Substitutions in a minibinder against a Massilia response regulator

The target is a response regulator from an unclassified Massilia, possibly just one domain of the protein.

Target sequence: MNQPAPAAMVMENEAAKPSVLLIEDNEDGREMMATMLDVYGYPVLQSADGLDGVSLATAHLPQVALVDIGLPGIDGYEVARRLRANPATGAMRLIALTGYGLAEDQRRVLEAGFDMHR

Starting binder sequence: QAEEEFRRLKRRVRERLRPLLFVLLEEEGPDESEEEIEEEVDEYLKEFVENMEVFKERYFRKKEERARKQ

In silico complex, binder last:
Amino acid sequence: MNQPAPAAMVMENEAAKPSVLLIEDNEDGREMMATMLDVYGYPVLQSADGLDGVSLATAHLPQVALVDIGLPGIDGYEVARRLRANPATGAMRLIALTGYGLAEDQRRVLEAGFDMHR
Amino acid sequence: QAEEEFRRLKRRVRERLRPLLFVLLEEEGPDESEEEIEEEVDEYLKEFVENMEVFKERYFRKKEERARKQ
């Protein structure tokens, strides 16, 4: 007399929280942000440099990537350009953090392909 | 010194969290208005700020553990 497993109502379309890739070279800031995102329930991948970041983005296809501009190796602008140029990653949500908020920085960020909505 | 360093870290993380959380919440609820999403972001960030002592303690504990493993 075993009860069958309950029939789960499968919501095939909306279940998973979007996954996040953090591309940031400062370990302490990256780890604190990843900790908070984990507390909020988001799956998180981490990378410390731009080339590794592009590789992880291409391999895992996260929904959202946060990309610091001042990365070792290729910088964040080049990361965004590469991801936008690759059809597999071209629609990924890309967020840049600029240190200054200057109009010139915003223009460069948008030209590289970042999503810059507030 | 160490307190100032943590304060700078916390500011950087908060600044990065805001736009990131906006995009994440937008992905989760595409029918929500921007105003609704901004309110949710503000609540998440308030929680981050309100729990700062917990994050501060975990942060320095991890640094201490790394130093011991050297």

Nothing here is measured in the laboratory; both the structures and the effects on binding are computed predictions.

Trial 1 is Y44K, in the binder's second helix, where the tyrosine rests against target Y40 and shares a backbone hydrogen bond with it. Predicted affinity for the target is maintained, and the starting design remains the running best. The lysine keeps both interactions. Its long aliphatic stem can probably stand in for the ring, so this position does not seem to need an aromatic residue.

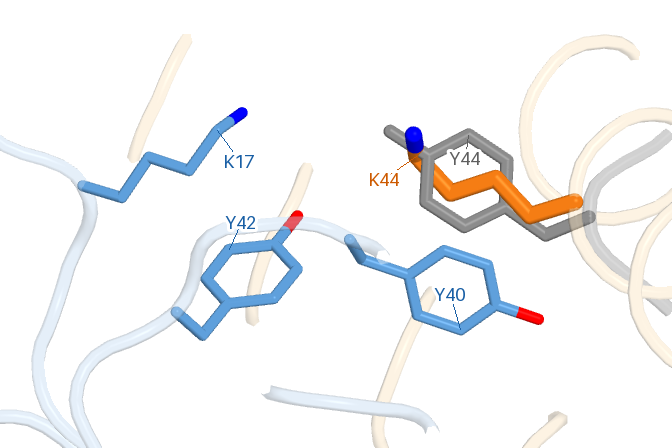
Y44K near target K17, Y40 and Y42, with the old side chain in gray, the new one in orange and target residues in blue. Dashes in these pictures mark polar contacts in a single prediction; the description keeps to bonds found in a majority of the models.

Trial 2 is L24H, in the binder's first helix. The leucine sits among target P18, V20, Y42 and V64. If the binder acquires L24H, the complex is expected to be far less stable, so the leucine stays. The variant cannot be placed reliably on the target, leaving no new contacts to inspect. A polar imidazole is plausibly a poor match for this largely hydrophobic pocket.

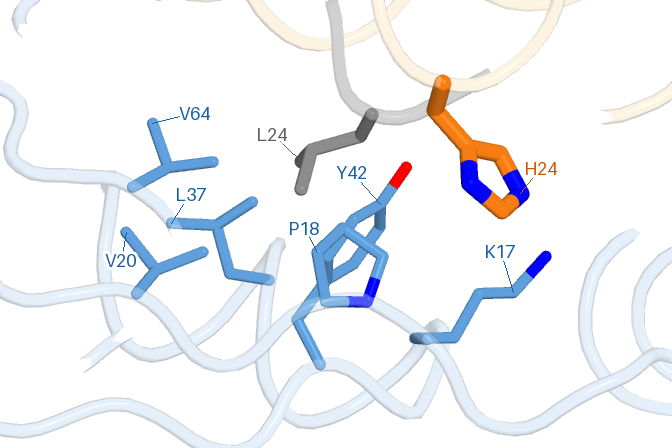
L24H among target P18, V20, L37, Y42 and V64.

Trial 3, L24Y, replaces the same pocket leucine with tyrosine. Upon L24Y, the complex is predicted to form far less readily, and the substitution is dropped. The tyrosine touches target P18 and Y42 but not V20 or V64. Elsewhere, binder L9, L20 and L21 lose contacts, while the second helix gains some with target M36 and Y40. With histidine, this suggests that a flat, polar ring cannot fill the pocket as a branched aliphatic side chain does.

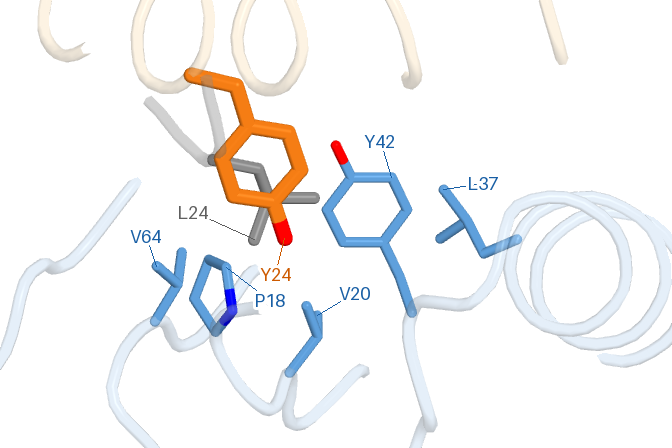
L24Y among target P18, V20, L37, Y42 and V64.

Trial 4 is V13W, at a first-helix valine lying against target G29, M32 and M33. With V13W, predicted binding weakens, and the valine is retained. The tryptophan keeps those partners, reaches target L97 and hydrogen bonds to the backbone of target G29. However, binder L9, R16 and L20 each lose an interaction. The indole's bulk may displace its neighbors, costing more than its own contacts return.

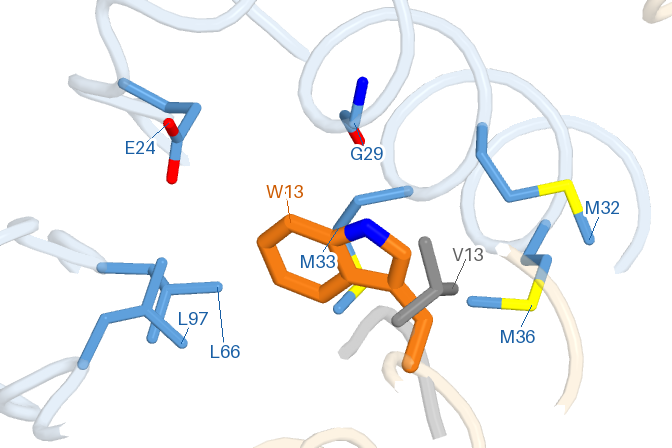
V13W beside target G29, M32, M33 and L97.

Trial 5 is E28K. This first-helix glutamate forms a salt bridge with target K17, touches target P18 and Y42, and hydrogen bonds to that tyrosine. E28K gives a design predicted to bind more poorly than the running best, and it is set aside. The lysine finds no lasting partner, and binder E27 slips off target P18. The likely cause is loss of the carboxylate's interactions, perhaps compounded by repulsion from target K17.

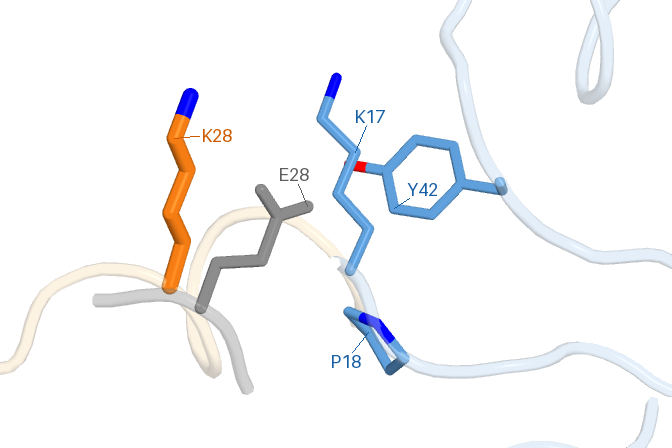
E28K near target K17, P18 and Y42.

Trial 6 is L20Y, at a first-helix leucine that contacts target V20, L37 and I95. The computed effect of L20Y on binding is detrimental, so the leucine stays. The tyrosine still meets target I95, but trades the other partners for target M33 and L66. The longer, hydroxyl-tipped ring probably has to lie in a different direction, where it fits this nonpolar surface less well.

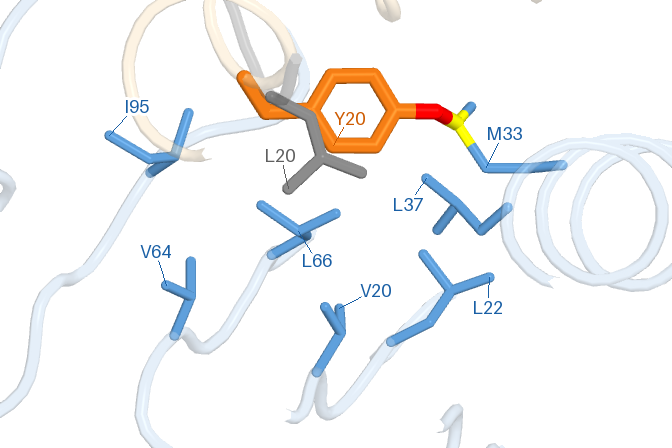
L20Y among target V20, M33, L37, L66 and I95.

Trial 7 is R12N, at a first-helix arginine with no persistent target contact. Predicted affinity is maintained, and the running best is unchanged. The asparagine also has no regular partner, although binder R58 now touches target T35. Exchanging one uninvolved polar side chain for another presumably matters little to the interface.

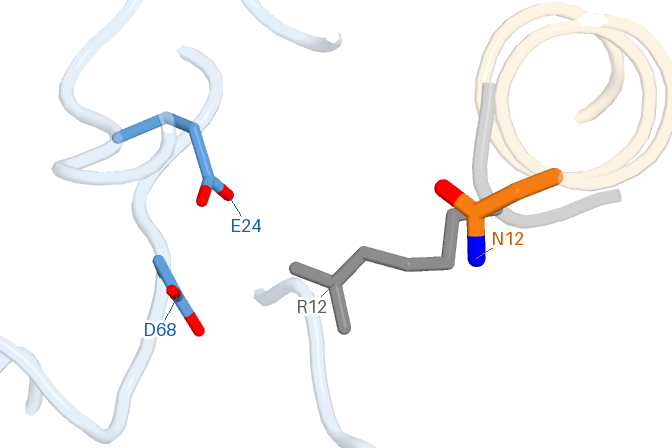
R12N shown with target E24 and D68.

Trial 8 is E27W. This first-helix glutamate lies against target P18 and R93, forming a salt bridge with the arginine. If the binder acquires E27W, the complex is expected to be about as stable as before, and the substitution is not adopted. The tryptophan keeps target P18 and exchanges target R93 for Q63. Either the new packing offsets the lost salt bridge, or that bridge contributes little to begin with.

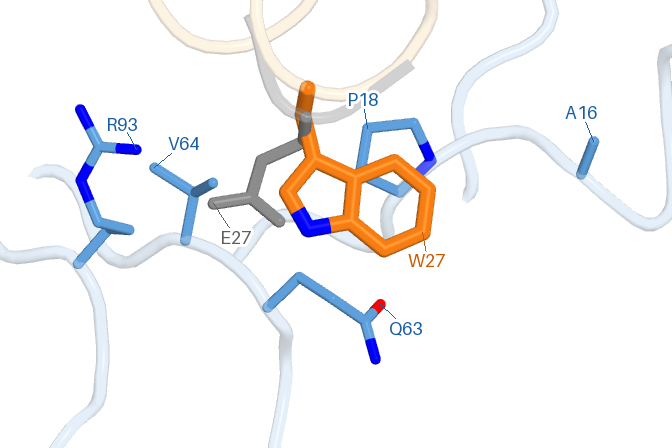
E27W near target P18, Q63 and R93.

Trial 9, V13T, returns to the binder valine that faces target G29, M32 and M33. Upon V13T, the complex is predicted to form about as readily, and the valine remains. Threonine keeps both methionines but not the glycine, and binder L21 loses touch with target Y40. Threonine has nearly the shape of valine, so comparison with tryptophan suggests that size matters more here than strict hydrophobicity.

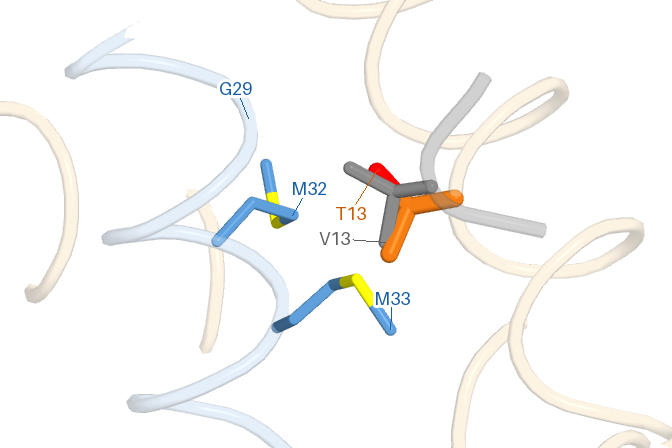
V13T beside target G29, M32 and M33.

Trial 10 is E28M, replacing the binder glutamate that pairs with target K17 and hydrogen bonds to target Y42. With E28M, modelled binding weakens, and the glutamate is kept. Methionine preserves the packing against target P18 and Y42 but makes neither polar interaction, and binder L21 again leaves target Y40. Since lysine and methionine both fall short, the carboxylate itself appears to be what this site rewards.

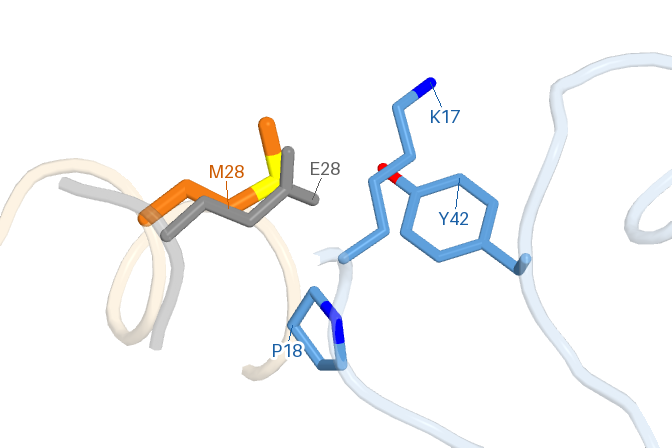
E28M near target K17, P18 and Y42.

Trial 11 is L21F, at a first-helix leucine leaning on target Y40. L21F gives a design predicted to be on par with the running best, and it is not carried forward. Phenylalanine keeps that contact and extends to target M36 and L37, while binder E47 gains a hydrogen bond to target Y40. There seems to be room for a larger hydrophobic residue, but the added contacts bring no evident benefit.

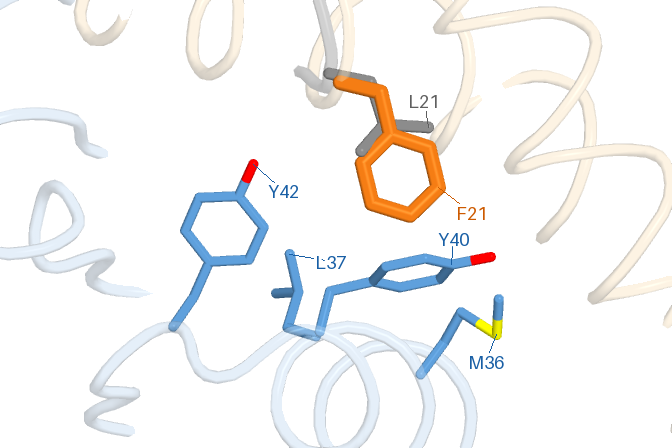
L21F beside target M36, L37, Y40 and Y42.

Trial 12 is N51Y, at a second-helix asparagine that does not consistently reach the target. The predicted effect of N51Y on binding is favorable, and this variant becomes the running best. The tyrosine lies against M36 and V39 on a target helix. Its ring probably spans a gap that asparagine cannot, covering more hydrophobic surface without disturbing existing contacts.

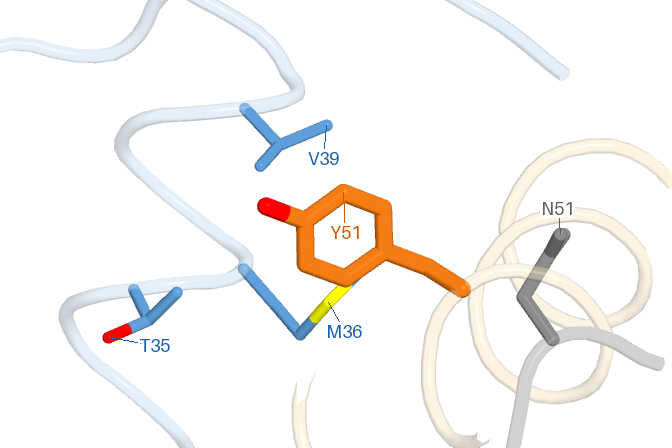
N51Y beside target T35, M36 and V39.

Trial 13 adds R16N to the N51Y design. This first-helix arginine forms a salt bridge with target E24 and touches target L97. Predicted affinity improves, making R16N/N51Y the running best. Asparagine gives up the salt bridge, stays against target L97 and hydrogen bonds to the backbone of target T98. The new bond could help, but the gain may simply come from removing a long, charged side chain from a partly nonpolar site.

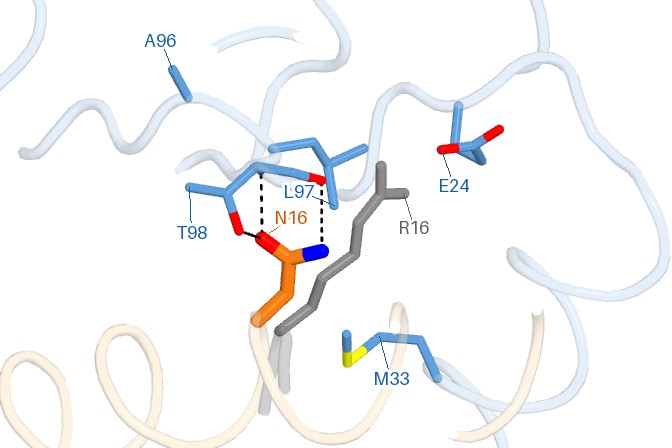
R16N near target E24, L97 and T98.

Trial 14 is F55R, at a second-helix phenylalanine that now rests on target M32 and T35. If the binder acquires F55R, the complex is expected to be far less stable, so the phenylalanine stays. The arginine makes no sustained contact, and the binder shifts: its F6, V13 and L21 lose contacts while its P19 and L20 gain others. The ring likely helps seat the binder on the methionine-rich target helix, a role that a charged side chain fills poorly.

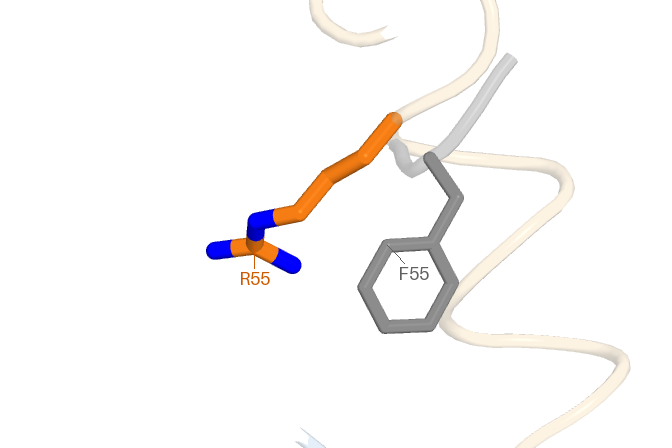
F55R with the old binder superimposed on the new pose, and no target residue near enough to draw.

Trial 15 is R12E. Unlike in the starting design, binder R12 now forms salt bridges with target E24 and D68. Upon R12E, the complex is predicted to form about as readily, and the arginine is retained. The glutamate only grazes target Y100, while binder P19 and F22 pick up target H117 and R118, respectively. Those contacts may compensate, but tolerance of a charge reversal suggests that these salt bridges are dispensable.

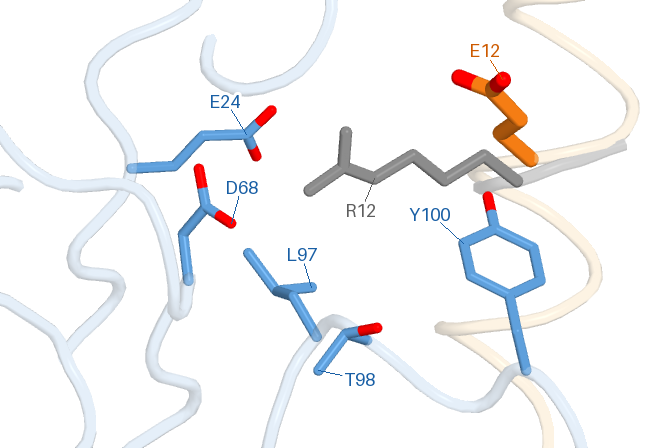
R12E near target E24, D68 and Y100.

Trial 16 is N16M, replacing the binder asparagine that touches target L97 and bonds to the backbone of target T98. With N16M, predicted binding holds steady, and the asparagine stays. Methionine lies against target M33 and L97 without the hydrogen bond, and binder F6 loses target M32. That bond therefore looks optional. What asparagine and methionine share, and arginine lacks, is a neutral side chain of moderate size.

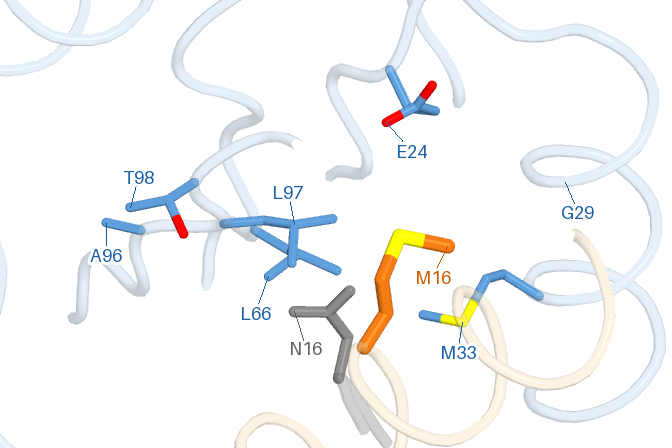
N16M near target M33, L97 and T98.

Trial 17, Y44W, revisits the binder tyrosine that contacts target Y40 through packing and a backbone hydrogen bond. Y44W gives a design predicted to bind far more poorly than the running best, and it is discarded. Tryptophan keeps both interactions and adds target Y42, but binder L21 loses target Y40 and binder F48 loses target M32. Since slender lysine is tolerated in the starting design, bulk may be the problem, though the contacts do not explain so large a drop.

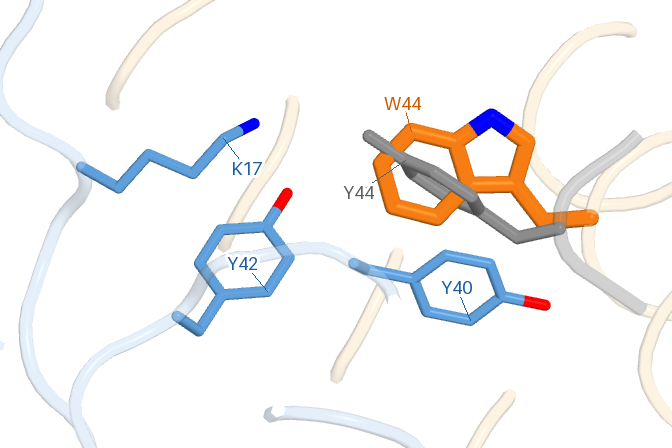
Y44W near target K17, Y40 and Y42.

Trial 18 is E47I, at a second-helix glutamate lying against target Y40. The computed effect of E47I on binding is favorable, and R16N/E47I/N51Y becomes the running best. Isoleucine touches the same tyrosine, and binder F6 loses target M32, so no new partner accounts for the gain. A nonpolar side chain is probably a better neighbor for the aromatic ring, avoiding the cost of partly shielding a charge from water.

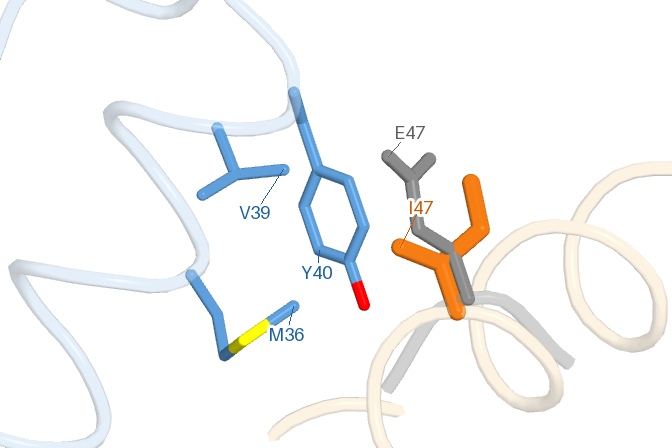
E47I beside target M36, V39 and Y40.

Trial 19 is L21S, at the binder leucine that meets target Y40 from the first helix. Predicted affinity worsens sharply, and the leucine is kept. No dependable arrangement of the complex emerges, so the serine's contacts are unknown. Given that phenylalanine is tolerated, this position appears to need hydrophobic bulk that a small polar residue cannot supply.

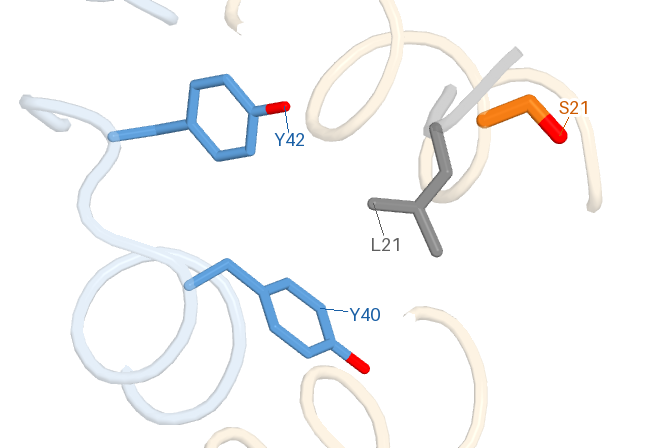
L21S with the variant superimposed on the earlier design's pose, beside target Y40 and Y42.

The best design overall is R16N/E47I/N51Y. It is predicted to bind far better than the starting design, and its interface is modelled with confidence.

Final binder sequence: QAEEEFRRLKRRVRENLRPLLFVLLEEEGPDESEEEIEEEVDEYLKIFVEYMEVFKERYFRKKEERARKQ

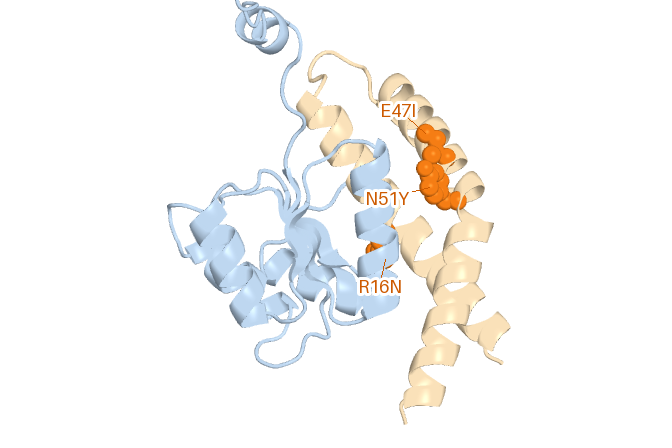
The whole final complex, with the target in pale blue, the binder in pale orange and the R16N/E47I/N51Y side chains as orange spheres.

Against this target, the predictions favor a well-fitted hydrophobic core on the binder's first helix. Leucine is preferred at binder position 24, in the pocket of target P18, V20, Y42 and V64, and at position 20, against target L37 and I95. Binder position 21 needs a substantial hydrophobic residue, leucine or phenylalanine, beside target Y40, while position 13 suits a small branched one. On the second helix, the predictions favor binder I47, Y51 and F55, whose aliphatic and aromatic side chains together cover target M32, T35, M36, V39 and Y40.

Among the polar interactions tested, the predictions most clearly favor keeping binder E28 beside target K17 and Y42. The salt bridges of binder R12 and E27 appear replaceable, and binder position 16 does better with a neutral residue than with arginine. The binder substitutions to avoid are polar rings at 20 and 24, tryptophan at 13 and 44, a small polar residue at 21, arginine at 55, and loss of the carboxylate at 28.